The target was a SusF/SusE family outer membrane protein from Prevotellaceae.

Target sequence: MPSDLPIKNIWIWGSDTSNGWNYPFLLPLEYDANAAKGTFVIETTLTEGELKFGLENDPNKGGNIIWLRPLSKDVTNDLAPLSVTDLQVLGQSPDYKWKVEASQAGNYKISINVIDMKVKFKKNNNK

Starting minibinder sequence: SEEEKYEKRKEREIKVLDGYLELFDLLERLGFKDAQVIIQKAGFDKKTGEPKFNLIISGYSPLDKNGKPLPEKKTVTIKNKTADELKKEIKKLQ

Co-folded model of the target and the binder:
Amino acid sequence: MPSDLPIKNIWIWGSDTSNGWNYPFLLPLEYDANAAKGTFVIETTLTEGELKFGLENDPNKGGNIIWLRPLSKDVTNDLAPLSVTDLQVLGQSPDYKWKVEASQAGNYKISINVIDMKVKFKKNNNK
Amino acid sequence: SEEEKYEKRKEREIKVLDGYLELFDLLERLGFKDAQVIIQKAGFDKKTGEPKFNLIISGYSPLDKNGKPLPEKKTVTIKNKTADELKKEIKKLQ
């Protein structure tokens, strides 16, 4: 990982993940050295629900951490087969999250670029 | 144009992130271990576009002249300041 990156740790967290709204965060994104600089990736299953990305994994702080969130409340975009949306940096409030509809549940490759401040959701078509 | 708005927003968000990271790093380095620290995004300076933050430090024990924590805990609240202004205020708490 380049030493000059502003973000070194990212976790996906949400009711639509296997972590749910539970502590600690168990679903880290991994730095992808083969992608554009600043790219972090996870492959995971999303169900119907909500998600956001935490930059700190400290249960003593609860939701009072740095988050990457969408630009508006309850972004209910179709995430399939491919969605690229903007991120913003927010604290505990407002609690803006992405929303996954039941019809959009499935396995995803999720990429965040912390330099461009964008997230990409790609639904895998392996079935 | 929409492209100009996007690039300006991206630049601002990177500054917000830098502000959060700098402030959390400073507070950790200065040893606010037993205090709860809350940093909130508080908009942007209308003239400069610089991000502003609120800082709340609760359960903070000031140090005596020997570097030992005083027994009484305090809450410090500083609102609507840039990261640079907050860094100056945090250093005064030493």

Every structure and binding outcome here was a prediction, with no experimental measurement behind it.

## Round 1

With R9A and Q94R, the binder's predicted hold on the target loosened. R9, on the first helix, had formed a salt bridge with target D86, hydrogen-bonded to the L87 backbone and rested against L71. Alanine lacks both the reach and the charge for this. Loop residue Q94 had no lasting target contact, so R9A was the likelier cause, though it was not isolated.

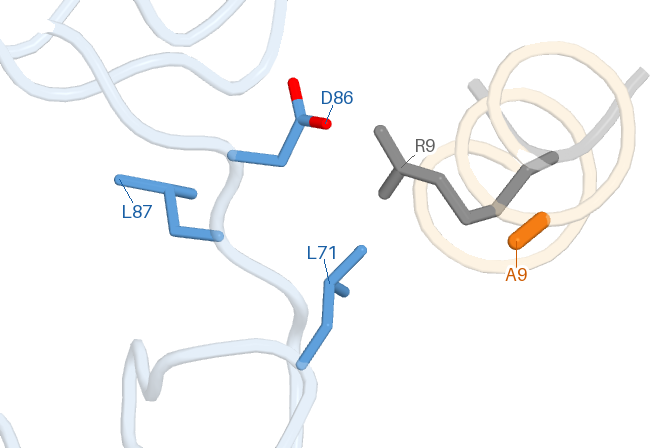
R9A beside target L71, D86 and L87, with the old side chain gray, the new one orange and target residues blue. These views use one predicted model apiece and draw its polar contacts as dashes; the text follows the consensus of the predictions, so the two can differ.

## Round 2

In silico, the I14S/K41A variant's affinity fell far below the parent's. K41, on the first strand, had hydrogen-bonded to target Q88 and the V89 backbone while lying against L90. Alanine would remove those bonds. Helical I14 made no regular contact with the target, but a small polar replacement could also have disturbed the binder's own packing.

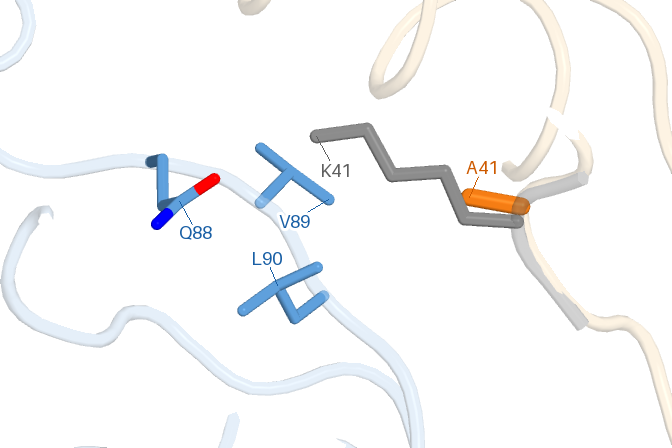
K41A laid onto the parent's pose, with target Q88, V89 and L90.

## Round 3

With K41F in place, the binder underperformed the parent by a wide predicted margin. No reliable bound structure emerged. Phenylalanine offers a nonpolar surface to target L90 but cannot donate hydrogen bonds to Q88 or V89, which suggested that hydrophobic bulk could not replace lysine's flexible chain and charged tip.

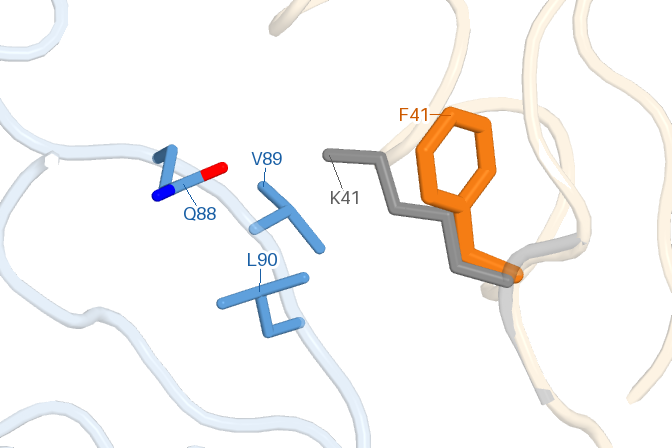
K41F laid onto the parent's pose, with target Q88, V89 and L90.

## Round 4

With K10F and E13L, the modelled grip on the target weakened. On the binder's first helix, K10 had formed a salt bridge with target D116, while E13 had lain against Q88 and hydrogen-bonded to the V89 backbone. Both replacements put hydrocarbon opposite polar partners, and either could have caused the decline.

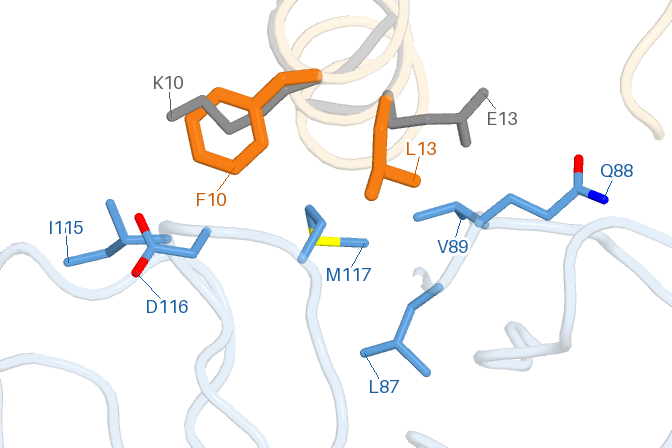
E13L and K10F laid onto the parent's pose, with target L87, Q88, V89, I115, D116 and M117.

## Round 5

The R9W variant's computed affinity declined relative to the parent. Its placement on the target was uncertain. Tryptophan is large enough to cover target L71, but it is neutral and cannot reproduce arginine's salt bridge with D86. Size alone seemed insufficient at this position.

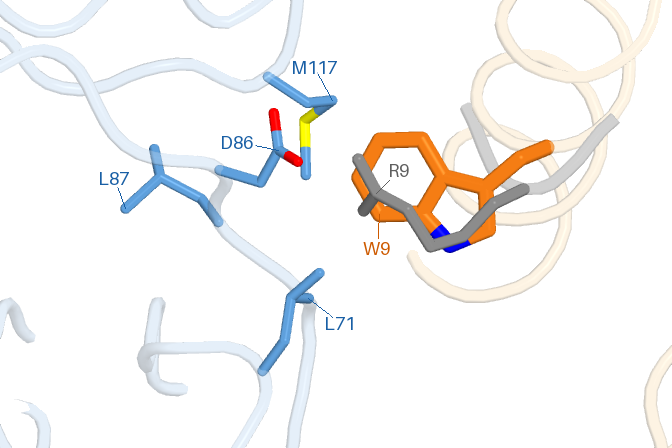
R9W with target L71, D86, L87 and M117.

## Round 6

With E13R and F24W, the binder fared far worse than the parent in the prediction. Arginine replaced the group that accepted a hydrogen bond from the target's V89 backbone with a longer, positively charged donor. Tryptophan enlarged a helical side chain already touching target I66. Mismatched polarity and crowding were both plausible, and the pair could not distinguish them.

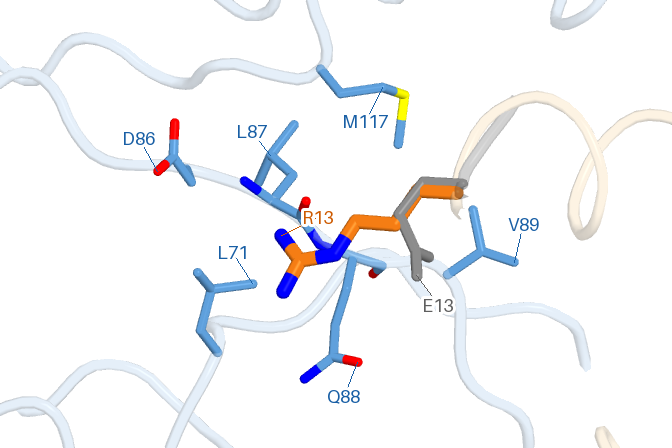
E13R laid onto the parent's pose, with target L71, D86, L87, Q88, V89 and M117.

## Round 7

With R9N and F24Y, the predicted hold slackened. Asparagine can hydrogen-bond, but it is short and uncharged, an unlikely match for arginine opposite target D86. Tyrosine added a hydroxyl to the ring that had rested on target I66. Without a dependable model of the complex, its effect remained unclear.

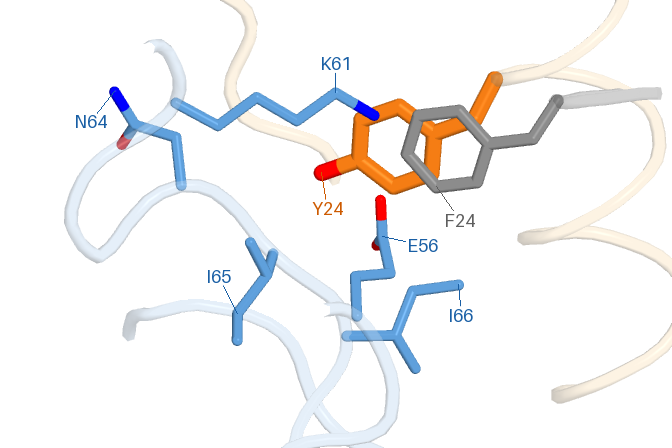
F24Y with target E56, K61, N64, I65 and I66.

## Round 8

In silico, the K10R/K41I variant's affinity dropped steeply from the parent's. K10R preserved the positive charge facing target D116, whereas K41I put a branched hydrocarbon where lysine had bonded to target Q88 and V89. The earlier result with K41F pointed toward position 41, although K10R was not tested alone.

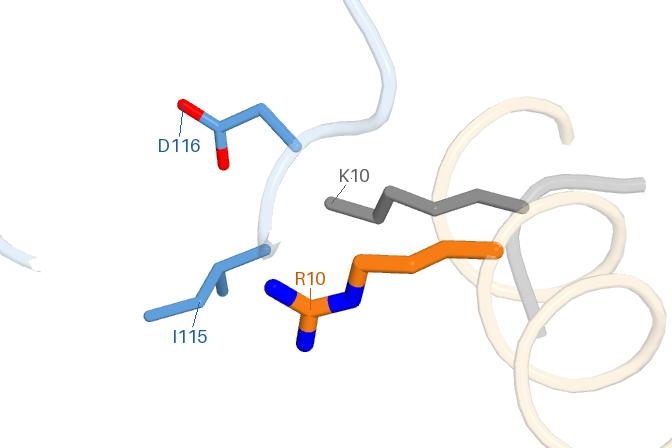
K10R with target I115 and D116.

## Round 9

With L17M in place, the binder was predicted to underperform the parent. L17, on the first helix, had nestled against a nonpolar patch formed by target P6, I7 and V89. Methionine is also hydrophobic, but unbranched and more flexible, so the patch may have preferred leucine's shape.

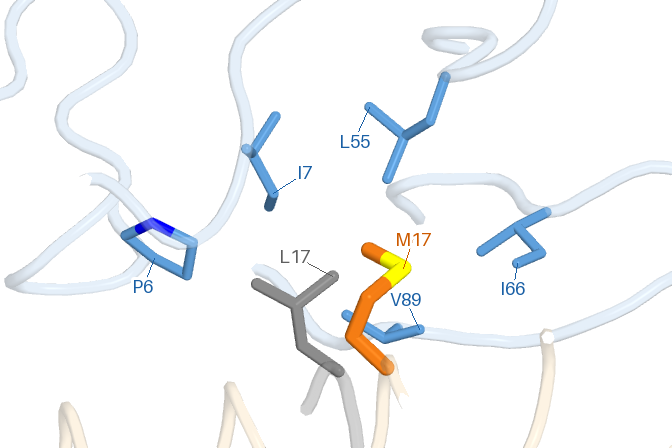
L17M with target P6, I7, L55, I66 and V89.

## Round 10

With L27V, the binder's predicted hold tightened. Neither leucine nor valine at this position on the first helix touched the target consistently, but neighboring binder residue E28 gained a salt bridge with target K61. The smaller side chain may have let the helix settle differently, an indirect effect that the contacts could not establish. The L27V design became the parent.

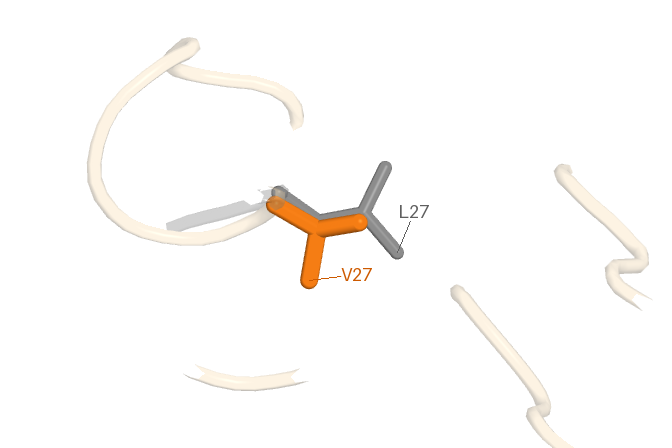
L27V with the old binder laid onto the new pose and no target residue close enough to draw.

## Round 11

The K41F/F44Y variant's computed affinity sank well below the new parent's. In that parent, K41 still hydrogen-bonded to target Q88 and leaned on L90, and phenylalanine would again forfeit the bond. F44, further along the same strand, had no persistent target contact to lose.

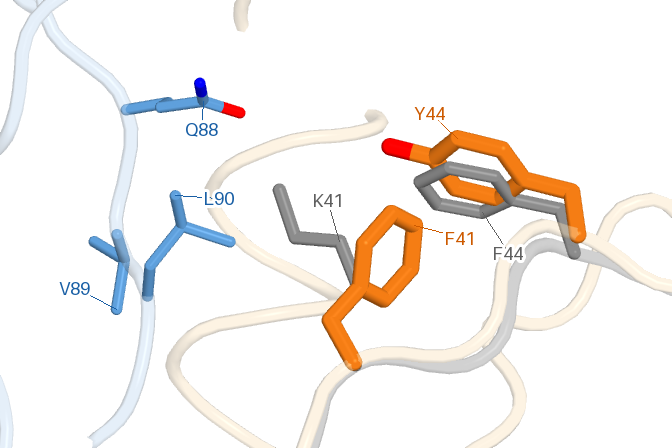
K41F and F44Y, with target Q88, V89 and L90.

## Round 12

With K41F alone, the binder trailed the parent by a large predicted margin. This substitution was therefore enough for a major loss without F44Y. Its cost on both parents supported a need for lysine's shape or polar tip beside target Q88 and L90.

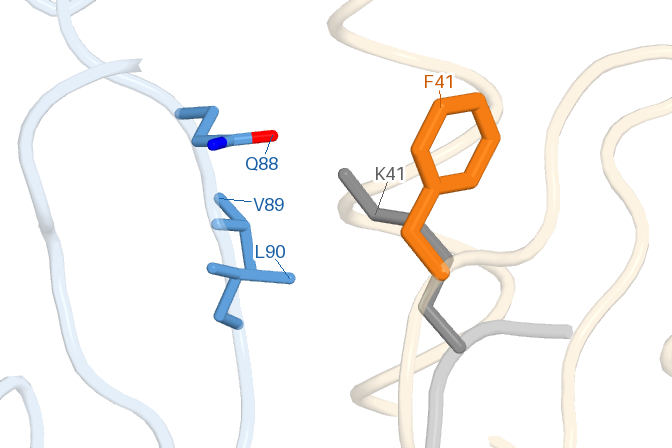
K41F with target Q88, V89 and L90.

## Round 13

With E13L, the modelled hold on the target loosened. Leucine could in principle rest against target Q88 as glutamate had, but its side chain cannot accept a hydrogen bond from the V89 backbone. Burying that backbone group without a partner probably carried a cost.

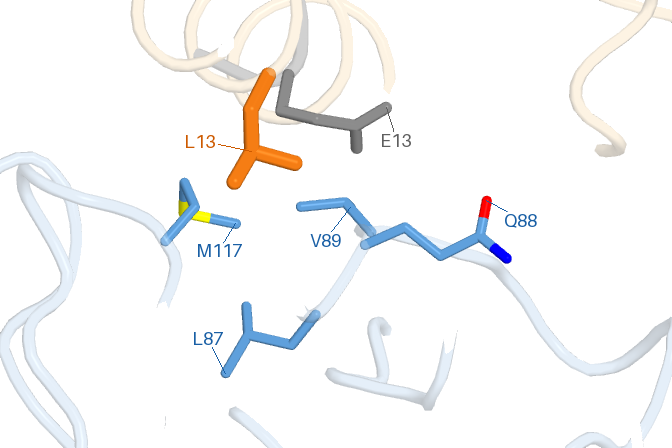
E13L laid onto the parent's pose, with target L87, Q88, V89 and M117.

## Round 14

In silico, the V16D/I38L variant's affinity declined sharply relative to the parent. Helical V16 had sat against target V89, while I38, on the first strand, only grazed target N64 and Q92. Placing a charge against a nonpolar side chain looked like the greater liability, but the milder I38L could not be cleared.

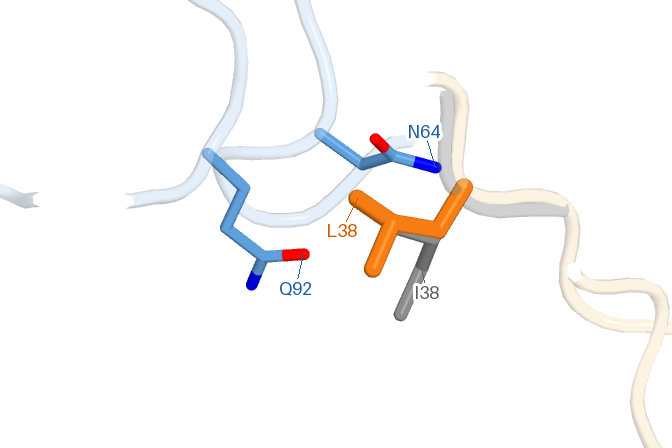
I38L laid onto the parent's pose, with target N64 and Q92.

## Round 15

With E13R and Q40M in place, the binder fell far short of the parent in the prediction. E13R again removed the acceptor facing the target's V89 backbone, and Q40M removed the strand amide that had hydrogen-bonded to target S93. Both variants containing E13R had lost heavily, though each carried a second substitution.

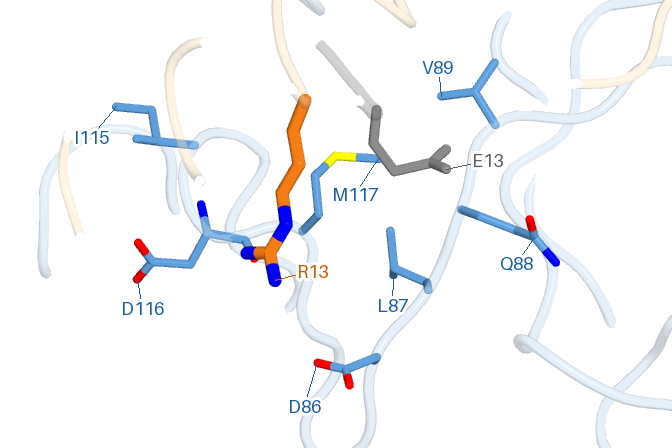
E13R with target D86, L87, Q88, V89, I115, D116 and M117.

## Round 16

With R9F and Y20H, the predicted grip weakened greatly. Phenylalanine could not maintain R9's salt bridge with target D86. Y20, on the same helix, had spread across target I66, V89, L90 and G91 and hydrogen-bonded to the G91 backbone. Histidine is shorter and offers less nonpolar surface, so both changes may have contributed.

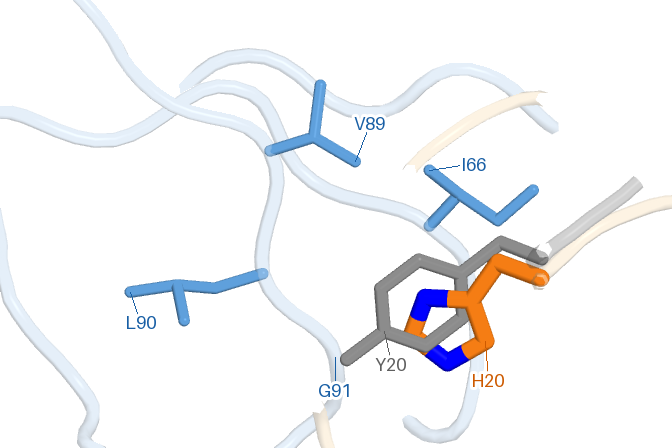
Y20H laid onto the parent's pose, with target I66, V89, L90 and G91.

## Round 17

The F24V/K41M variant's computed affinity was far below the parent's. F24 had covered target N64, I65 and I66, a span that valine would struggle to fill. Methionine resembles lysine's long chain but lacks the amine that bonded to target Q88. The result fitted the other replacements of K41, without separating the two effects.

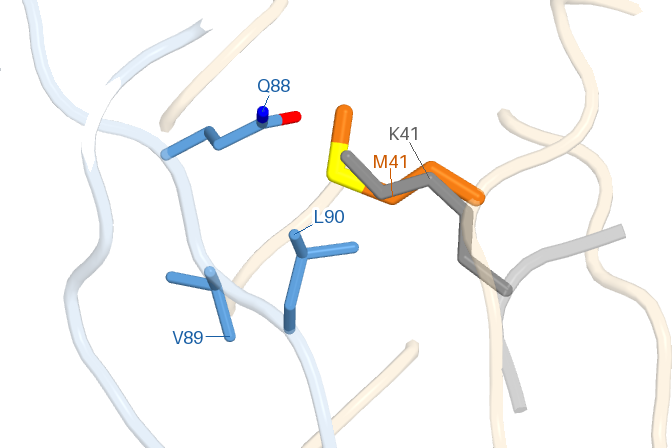
K41M with target Q88, V89 and L90.

## Round 18

With R9N alone, the binder was predicted to underperform the parent substantially. A short neutral amide apparently could not replace arginine's links to target D86 and the L87 backbone. Together with the alanine, tryptophan and phenylalanine variants, this suggested a need for a long, positively charged side chain.

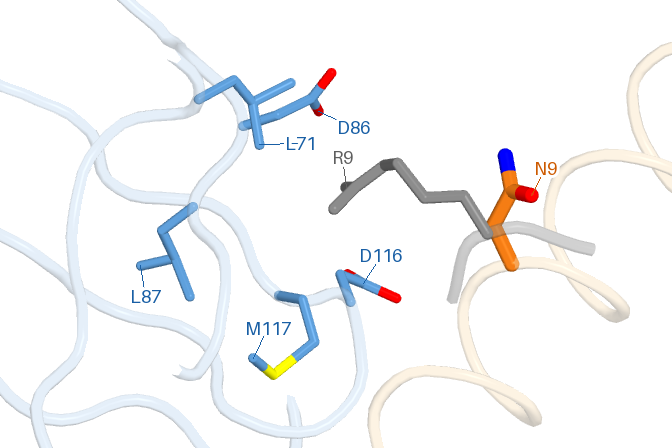
R9N laid onto the parent's pose, with target L71, D86, L87, D116 and M117.

## Round 19

With E13D and L21N, the predicted hold tightened greatly. D13 kept the hydrogen bond to the target's V89 backbone and now lay against both Q88 and V89. Further along the helix, N21 exchanged leucine's contact with target I66 for a hydrogen bond to the P6 backbone.

The binder also shifted on the target. Its R12 gained a hydrogen bond to target Q88, R9 came against Q88, and K10 reached M117. Meanwhile, R9 lost its bond to the target's L87 backbone, and Y20 left V89 and L90. The shorter carboxylate may have drawn the helix closer while asparagine added an anchor, but neither substitution was tested alone. Both were kept.

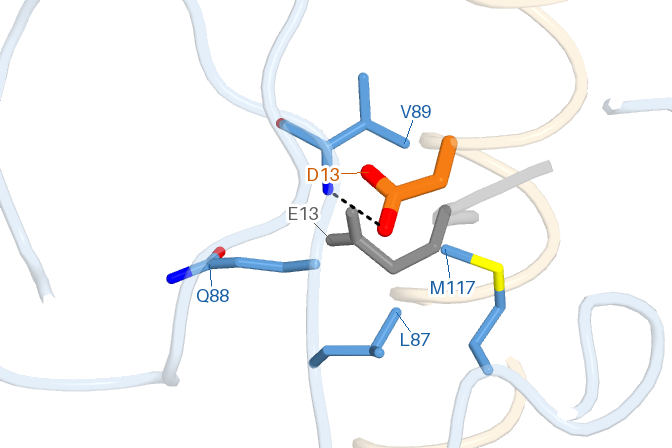
E13D with target L87, Q88, V89 and M117.

## The final design

The best design carried E13D, L21N and L27V. It had a confidently modelled interface and was predicted to bind far better than the starting binder.

Final sequence: SEEEKYEKRKERDIKVLDGYNELFDLVERLGFKDAQVIIQKAGFDKKTGEPKFNLIISGYSPLDKNGKPLPEKKTVTIKNKTADELKKEIKKLQ

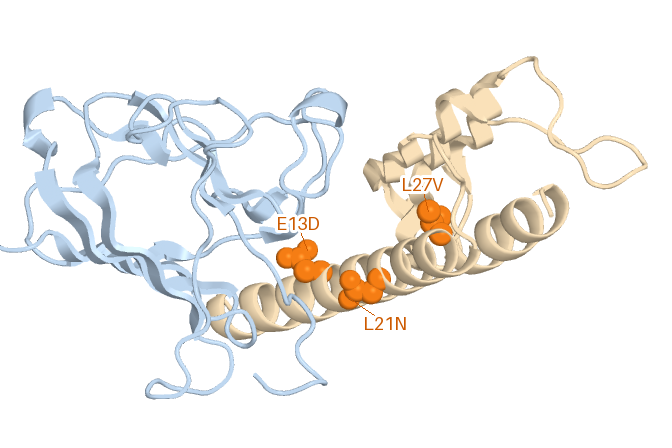
The final complex, with the target pale blue, the binder pale orange and side chains that differ from the start as orange spheres.

## What the predictions favored

The predictions favored a helix pairing polar anchors with a compact hydrophobic patch. The best-supported choices were arginine at binder position 9, opposite target D86, and a carboxylate at 13, facing the V89 backbone. Aspartate there did best, in combination with N21 bonding to the target's P6 backbone. Between them, binder V16 and L17 covered target V89, with L17 also reaching P6 and I7.

On the strand, lysine was favored at position 41, although only its contact with target L90 persisted in the final model. Binder residues 36 to 38 and Q40 met the target around N60, K61 and N64. Other contacts, never tested singly, placed binder Y6 and K10 at target D116, R12 at Q88, and the aromatic Y20 and F24 at E56, with Y20 also on I66. Valine was preferred to leucine at 27, apparently indirectly.

The predictions argued against neutral replacements for R9, leucine at 13, nonpolar replacements for K41 and methionine at 17. Arginine at 13, aspartate at 16 and smaller side chains at 20 or 24 also looked unfavorable, though only paired substitutions supported those cautions.